A loop threonine, flanked by an isoleucine and a glycine, lies at the heart of this site on an immunoglobulin V-set domain-containing protein from Haplochromini. The binder is an antibody Fv, numbered sequentially along each chain. Every effect on binding described here, like every structure, is computed rather than measured.

Target: MQLFVLRCVTSAVGVIHVTGYVGSIVKVSCSYDEGYESYEKYLCKNNCGGSDVLITTSESWKNKYRINDDKTARIFTTTISDLHSEDAGKYWCGVTITGKDIYTEVELKLVPGKQGLPKNEL

Starting design: VH: QVQLVQSGAEVKKPGASVKVSCKASGYTDTFHKDEWVRQAPRQGLEWMGEIASPKNIIRLNQKFKDRVTMTRDTSTSTVYMELSSLRSEDTAVYYCARRDAMTNEIYWGQGTLVTVSS VL: DIVMTQTPLSLSVTPGQPASISCRSSQSLLLSNGNTFLYWYLHKPGQPPQLLIYEVSNRASGVPDRFSGSGSGTDFTLKISRVEAEDVGVYYCMQLYGDPGTFGGGTKVEIK

The predicted pose of the binder on its target:
Amino acid sequence: MQLFVLRCVTSAVGVIHVTGYVGSIVKVSCSYDEGYESYEKYLCKNNCGGSDVLITTSESWKNKYRINDDKTARIFTTTISDLHSEDAGKYWCGVTITGKDIYTEVELKLVPGKQGLPKNEL
Amino acid sequence: QVQLVQSGAEVKKPGASVKVSCKASGYTDTFHKDEWVRQAPRQGLEWMGEIASPKNIIRLNQKFKDRVTMTRDTSTSTVYMELSSLRSEDTAVYYCARRDAMTNEIYWGQGTLVTVSS
Amino acid sequence: DIVMTQTPLSLSVTPGQPASISCRSSQSLLLSNGNTFLYWYLHKPGQPPQLLIYEVSNRASGVPDRFSGSGSGTDFTLKISRVEAEDVGVYYCMQLYGDPGTFGGGTKVEIK
């Protein structure tokens, strides 16, 4: 019997909390320090395994994800469209640097919309 | 258990090139950096550069200018470091390492002695 | 390049006694998010380098608790509370804040 040992990624810094509405769009914005403007940025989910990397700044858009890097403000923003309940959870904003990356934990919470009484107005 | 096995020792003349291989085996996440560090005799450790997986982003110590090339062959799980226009001061043990891009887990190859002598 | 300066260049320690190694960077290694990309390695001849401490004060997996790291900004310290025979080698601080990564000059630790 072979066991998969799950990789554990933890953050010693504060968590970015973002709230989105099911069926809608959310934007996740993460800042970075001066000097990293030319470095690749990304959003990943869960423990940020290789398959968990959702989008990078080299791709600009992929599936339901779009990413934009404002190098003047030093903020990159990932837009997640068409939110479903399974989109809730832990994400990581990352900057690809030498060696270990710079990353920030993001918690995405999803709630029903205010007009989201059971869809059936019917 | 990730293991990194490097190619064997090499003896080269000044002006030649050397290509050192580093083959990975065992379980590994594909989101990682493969790094190269060297140590010349009676010298400290020196970081040479890295190649990131899966996007093949390469960062090189500018000290080596255009003399170093790093490549990755995913079909064989092997990374390569090629150093050209060799000088006697390039005599060193060359190490590869695999670092998880998000954690502090790092695995090392056994080292490859490259001797540059006239 | 960020210059990493270690002191002392060498230590000769009686087994069971403490050792302390200092490392100073030419600029702050602190990110605005609180992370500090300062690492300590032990390098023994004939072996690859071994990561001891990551991000100033965190012990790498399998590293005994007699090793501890501290410091902030530009000044960092590695302490070995009770030096053992297996601790002999050259210790390096390293930064990965900048490009390129750089090592300190090394501190050789020997047993008397």
């Amino acid at each position: 019997m072979q066991l998969f040992v799950l990789r554990c990624v933890t953050s010693a810094v504060g968590v970015i909390h973002v709230t989105g509405y099911v069926g809608s769009i959310v934007k996740v914005s993460c800042s970075y320090d001066e000097g990293y403007e030319s470095y690749e940025k990304y959003l990943c989910k869960n423990n940020c395994g290789g398959s968990d990397v959702l989008i990078t700044t080299s791709e600009s858009w992929k599936n339901k994800y779009r990413i934009n890097d404002d190098k003047t403000a030093r903020i990159f923003t990932t837009t997640i469209s068409d939110l479903h309940s399974e989109d809730a959870g832990k994400y990581w904003c990352g900057v690809t640097i030498t060696g270990k990356d710079i990353y920030t934990e993001v918690e995405l919470k999803l709630v029903p919309g205010k007009q989201g009484l059971p869809k059936n107005e019917l | 258990q990730v293991q990194l096995v490097q190619s064997g020792a090499e003896v080269k003349k000044p002006g030649a090139s050397v290509k050192v291989s580093c083959k990975a085996s065992g379980y590994t996440d594909t989101f990682h950096k493969d790094e190269w560090v060297r140590q010349a005799p009676r010298q400290g450790l020196e970081w040479m550069g890295e190649i990131a997986s899966p996007k093949n982003i390469i960062r090189l110590n500018q000290k080596f200018k255009d003399r170093v090339t790093m490549t990755r062959d995913t079909s064989t799980s092997t990374v390569y470091m090629e150093l050209s226009s060799l000088r006697s001061e390039d005599t060193a043990v060359y190490y590869c390492a695999r670092r998880d891009a998000m954690t502090n887990e790092i695995y090392w190859g056994q080292g490859t002695l490259v001797t540059v002598s006239s | 390049d960020i210059v990493m300066t270690q002191t002392p260049l060498s230590l000769s320690v009686t087994p069971g006694q403490p050792a302390s190694i200092s490392c100073r960077s030419s600029q702050s290694l602190l990110l605005s998010n609180g992370n500090t990309f300062l690492y300590w390695y032990l390098h023994k001849p004939g072996q690859p380098p071994q990561l001891l401490i990551y991000e100033v004060s965190n012990r790498a997996s399998g590293v005994p608790d007699r090793f501890s790291g501290s410091g902030s900004g530009t000044d960092f310290t590695l302490k070995i509370s009770r030096v053992e025979a297996e601790d002999v080698g050259v210790y390096y601080c390293m930064q990965l804040y900048g490009d390129p990564g750089t090592f300190g000059g090394g501190t050789k630790v020997e047993i008397k």

## Heavy D100N

Q: Heavy D100 in CDR-H3 forms a salt bridge with target R7. What does heavy D100N do?

A: It is predicted to be harmless, and the starting design stays. The neutral asparagine has no steady contact, and heavy D29 also lets go of target R7, suggesting that these salt bridges contribute little.

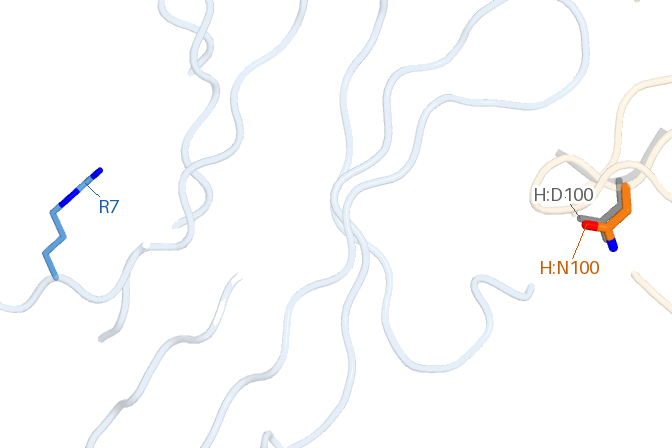
Heavy D100N near target R7, with the old side chain gray, the new one orange and target residues blue. Here and below, any dashes link polar atoms that lie close in one sampled model; a bond that most other predictions lack is treated as absent in the text.

## Light P100Q

Q: Light P100 in CDR-L3 has no lasting contact with the target. Does light P100Q matter?

A: The modelled interaction gets stronger, and the mutation is kept. Glutamine only grazes target T98, but light G98 gains a backbone-to-backbone hydrogen bond with that residue. Removing the rigid proline may let the loop settle better.

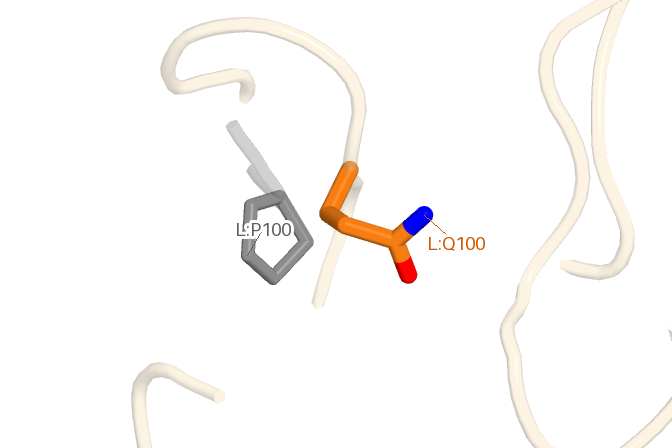
Light P100Q, with no target residue close enough to be drawn.

## Heavy R59S

Q: Heavy R59 in CDR-H2 lies against target I97 and T98 and hydrogen-bonds to the backbone of target T96. How does heavy R59S fare?

A: It is expected to reduce affinity sharply and is dropped. The mutant cannot be placed reliably on the target. Serine is probably too short to replace arginine's packing and hydrogen bonding.

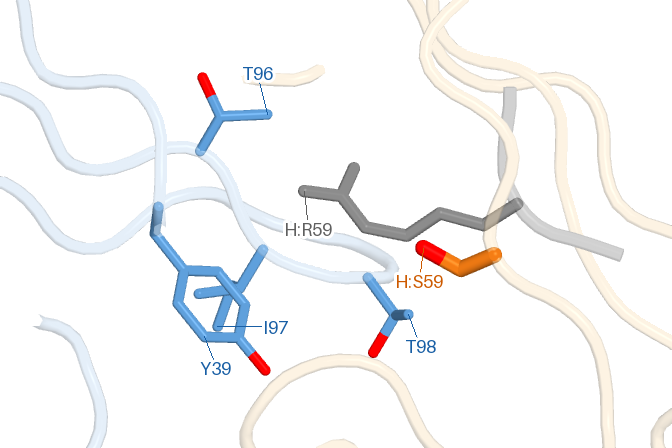
Heavy R59S with target Y39, T96, I97 and T98.

## Light G98S

Q: Light G98 in CDR-L3 hydrogen-bonds through its backbone to target T98. What follows from light G98S?

A: The modelled interaction gets weaker, so glycine stays. Serine keeps a bond to target T98 but lacks the backbone-to-backbone one, and heavy M102 loses its hydrogen bond to target Y103. A small shift in fit, perhaps particular to this design, could be responsible.

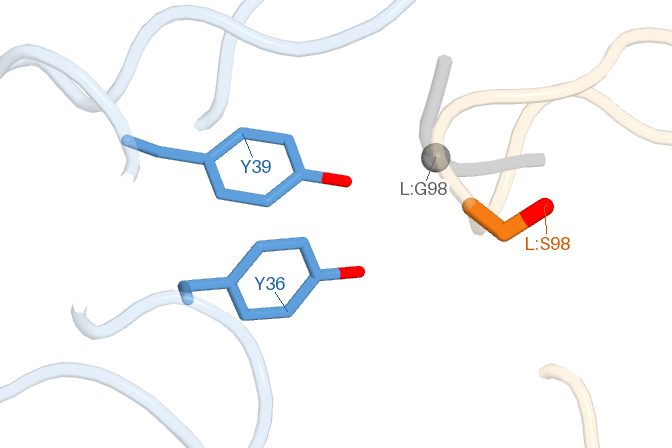
Light G98S with target Y36 and Y39.

## Heavy F31L

Q: Heavy F31 in CDR-H1 rests against target Y42, C48 and V53. What is the effect of heavy F31L?

A: It is predicted to be very helpful, giving the best design so far. Leucine touches only target Y42, but heavy D29 gains hydrogen bonds to target G50 and S51, and heavy R59 gains one to the backbone of target I97. The smaller hydrophobic side chain may let its neighbours approach more closely.

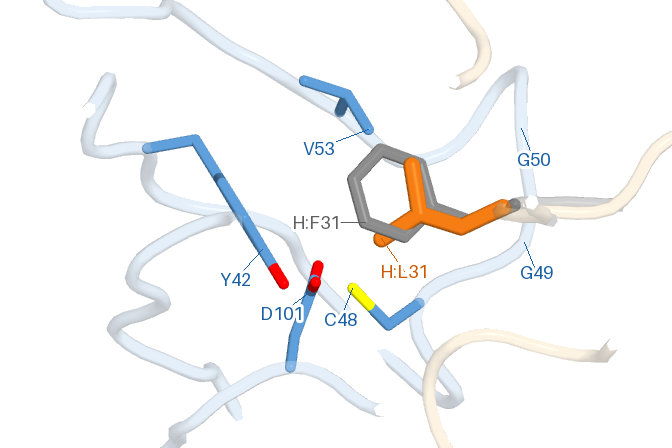
Heavy F31L with target Y42, C48, G49, G50, V53 and D101.

## Heavy K33I/light L96M

Q: Heavy K33 in CDR-H1 forms a salt bridge with target D101 and bonds to the backbone of target I97 and G99. Light L96 in CDR-L3 touches target T98. What happens with heavy K33I/light L96M?

A: The pair is predicted to be very harmful and is discarded. No trustworthy model of the complex emerges. Isoleucine cannot make lysine's polar contacts, a likely cause, though neither mutation is tested alone.

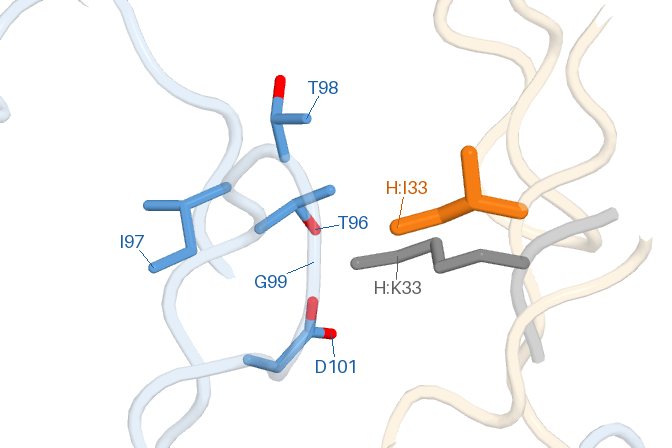
Heavy K33I with target T96, I97, T98, G99 and D101.

## Light L31I/Y39I

Q: In CDR-L1, light L31 brushes target Y36, and light Y39 just reaches target K100. How does light L31I/Y39I compare with the best design so far?

A: The modelled interaction gets much weaker, and neither mutation is kept. Light I31 meets target I102, while light I39 has no stable partner. Despite some gains elsewhere, heavy R59 and M102 lose hydrogen bonds to target I97 and Y103, respectively. Either branched side chain might disturb how the loops are supported.

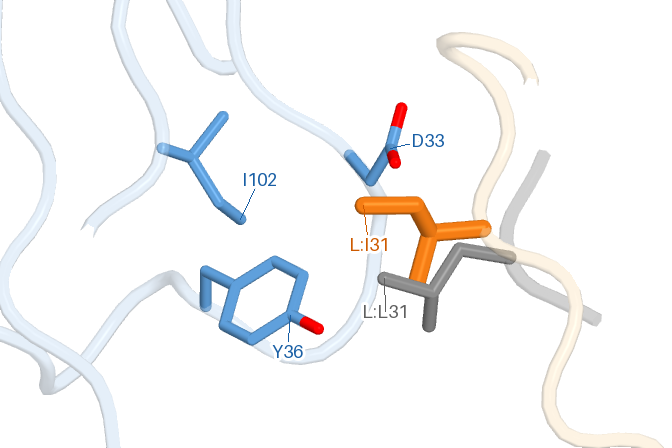
Light L31I with target D33, Y36 and I102.

## Heavy R59N/light Q100S

Q: Heavy R59 now bonds to the backbone of target T96 and I97 and lies against target I97 and T98. Light Q100 skims target T98. What does heavy R59N/light Q100S do?

A: This mutant is expected to reduce affinity greatly and is set aside. Asparagine hydrogen-bonds to target T98 without replacing arginine's other contacts, and serine still only skims that residue. Heavy K55 loses its salt bridge to target E59. Given heavy R59S, losing arginine's reach is the likelier cause, although the light mutation may contribute.

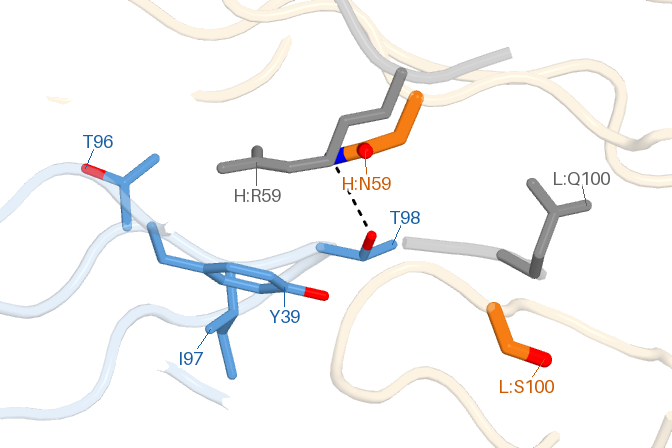
Heavy R59N/light Q100S with target Y39, T96, I97 and T98.

## Heavy P54L/light G98N

Q: Heavy P54 in CDR-H2 makes no steady contact, while the backbone of light G98 bonds to target T98. What comes of heavy P54L/light G98N?

A: The pair is expected to enhance affinity, and both mutations carry forward. Leucine nestles against target Y42, V53, T56 and T96. Light N98 gives up the bonds to target T98, while light D99 gains one to target Y39. Covering a largely nonpolar patch plausibly helps, but the two effects are not separated.

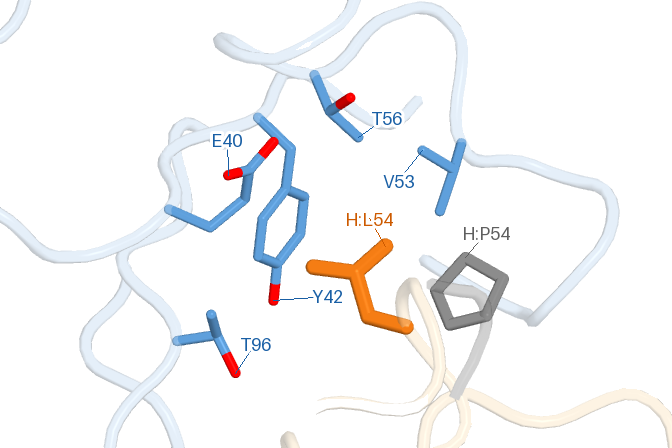
Heavy P54L with target E40, Y42, V53, T56 and T96.

## Light F37P

Q: Light F37 in CDR-L1 leans on target I97. How does light F37P fare?

A: It is predicted to be harmless but is not adopted. Proline makes no lasting contact, and light L31 moves against target I97, which may compensate for the missing ring.

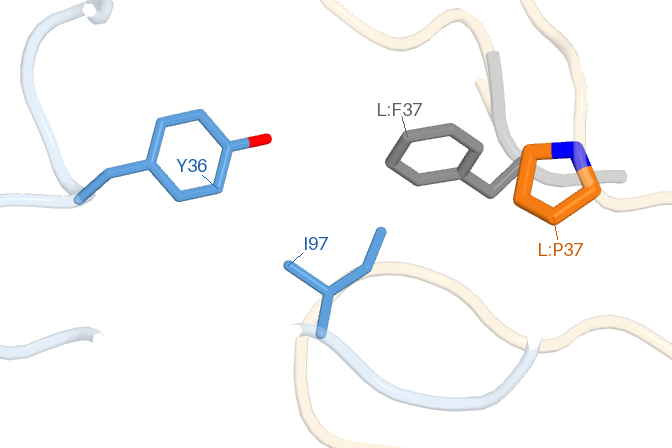
Light F37P with target Y36 and I97.

## Heavy T30D

Q: Heavy T30 in CDR-H1 lightly touches target G49 and G50. Does heavy T30D alter anything?

A: The modelled interaction holds steady, and threonine stays. Aspartate makes the same glancing contacts, so its charge apparently finds no partner.

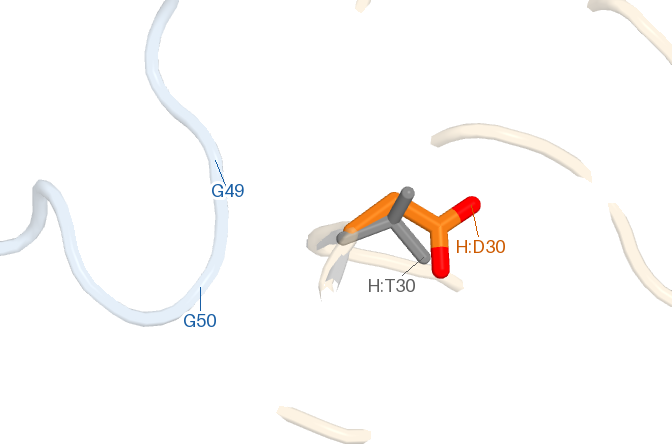
Heavy T30D with target G49 and G50.

## Heavy N104D/light L38F

Q: Heavy N104 in CDR-H3 sits against target K100, and light L38 in CDR-L1 has no steady target contact. What does heavy N104D/light L38F do?

A: Expected affinity is about the same, and neither mutation is retained. Aspartate touches target K100 without forming a salt bridge, and phenylalanine adds no contact. Light N98 gains a hydrogen bond to target Y36 as light D99 loses one to target Y39, possibly an even trade.

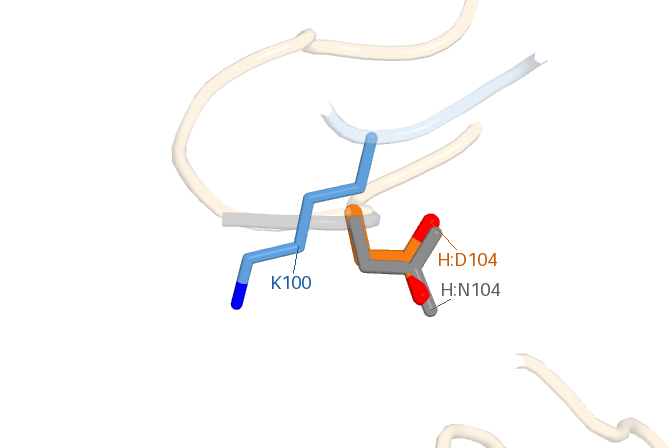
Heavy N104D with target K100.

## Light N35K/N98S

Q: Neither light N35 in CDR-L1 nor light N98 in CDR-L3 steadily engages the target. What about light N35K/N98S?

A: The pair is predicted to be harmless, leaving the best design so far in place. Lysine finds no partner. Serine restores backbone bonding to target T98, perhaps offset by light D99 losing its hold on target Y39 and T98.

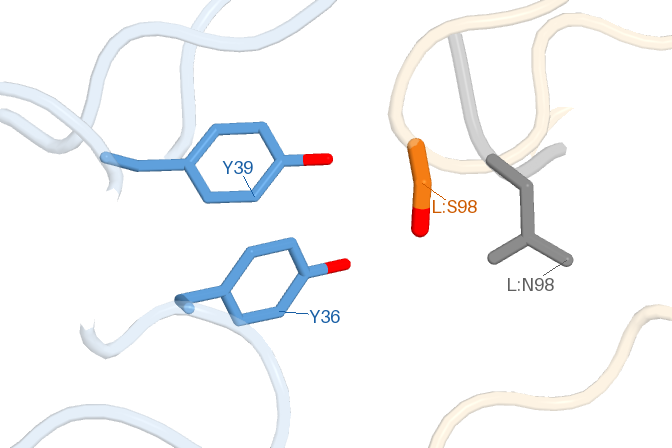
Light N98S with target Y36 and Y39.

## Heavy N104D/light N33D

Q: Heavy N104 touches target K100, and light N33 in CDR-L1 hydrogen-bonds to target D33. What results from heavy N104D/light N33D?

A: The modelled interaction hardly changes, and the pair is left out. Heavy D104 still touches target K100. The new light aspartate leaves target D33 for target I102, possibly because like charges repel, so the original hydrogen bond seems dispensable.

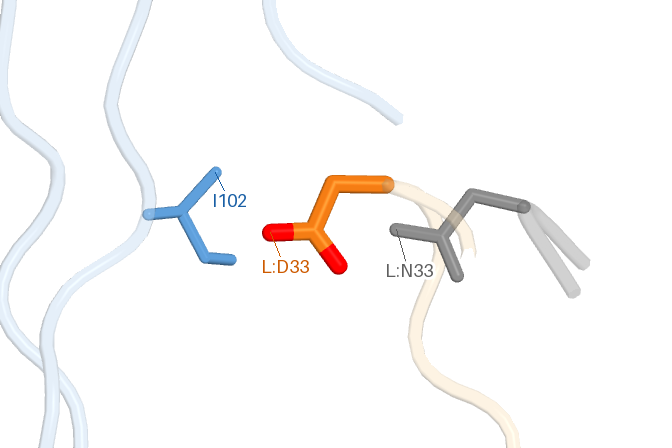
Light N33D with target I102, the old binder laid onto the new pose.

## Heavy N104D

Q: Heavy N104 lies against the positively charged target K100. What does heavy N104D do alone?

A: It is expected to leave affinity about unchanged and is not kept. Again the contact persists without a salt bridge, suggesting that a nearby opposite charge is not enough here.

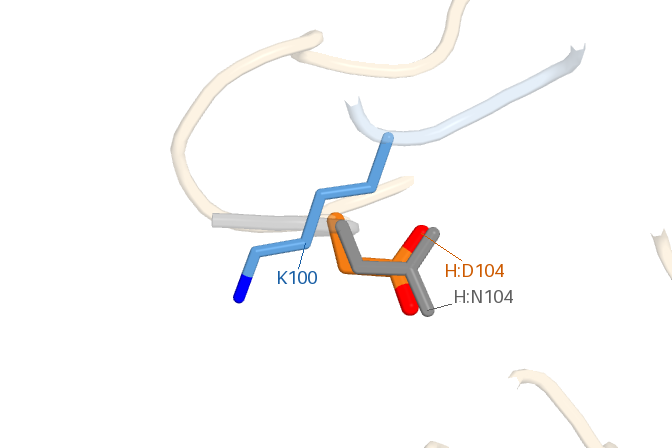
Heavy N104D beside target K100.

## What the predictions favor

The best design overall carries heavy F31L/P54L and light G98N/P100Q, and its modelled interaction is much stronger than that of the starting design.

Final design: VH: QVQLVQSGAEVKKPGASVKVSCKASGYTDTLHKDEWVRQAPRQGLEWMGEIASLKNIIRLNQKFKDRVTMTRDTSTSTVYMELSSLRSEDTAVYYCARRDAMTNEIYWGQGTLVTVSS VL: DIVMTQTPLSLSVTPGQPASISCRSSQSLLLSNGNTFLYWYLHKPGQPPQLLIYEVSNRASGVPDRFSGSGSGTDFTLKISRVEAEDVGVYYCMQLYNDQGTFGGGTKVEIK

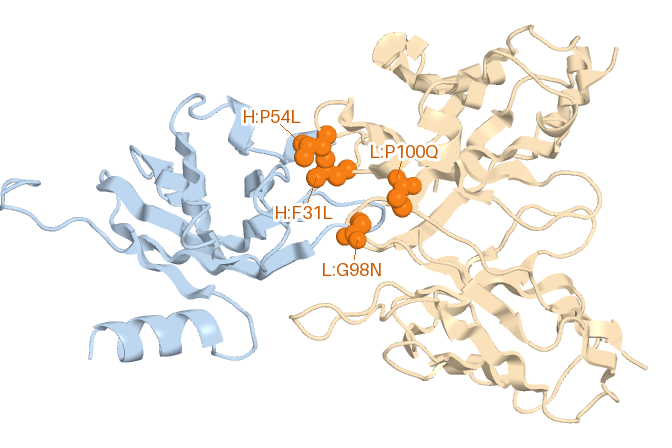
The final complex, with the target pale blue, the binder pale orange and side chains that differ from the start as orange spheres.

The predictions favor a binder that grips the target loop from T96 to D101 with long, positively charged side chains. Heavy R59 and K33 bond to its backbone, and the lysine also pairs with target D101. Heavy W47, heavy E50 and light L96 surround the central threonine, target T98.

Beside this loop, the models favor medium-sized hydrophobic residues: leucines at heavy 31 and 54 cover target Y42 and V53, while heavy M102 lies against target C48, W92 and Y103. At light 100, they prefer glutamine to proline.

They argue against shortening heavy R59 or placing phenylalanine at heavy 31, and against heavy K33I/light L96M and light L31I/Y39I, which are tested only as pairs. Changing the charge at heavy 30, 100 or 104 brings no predicted benefit.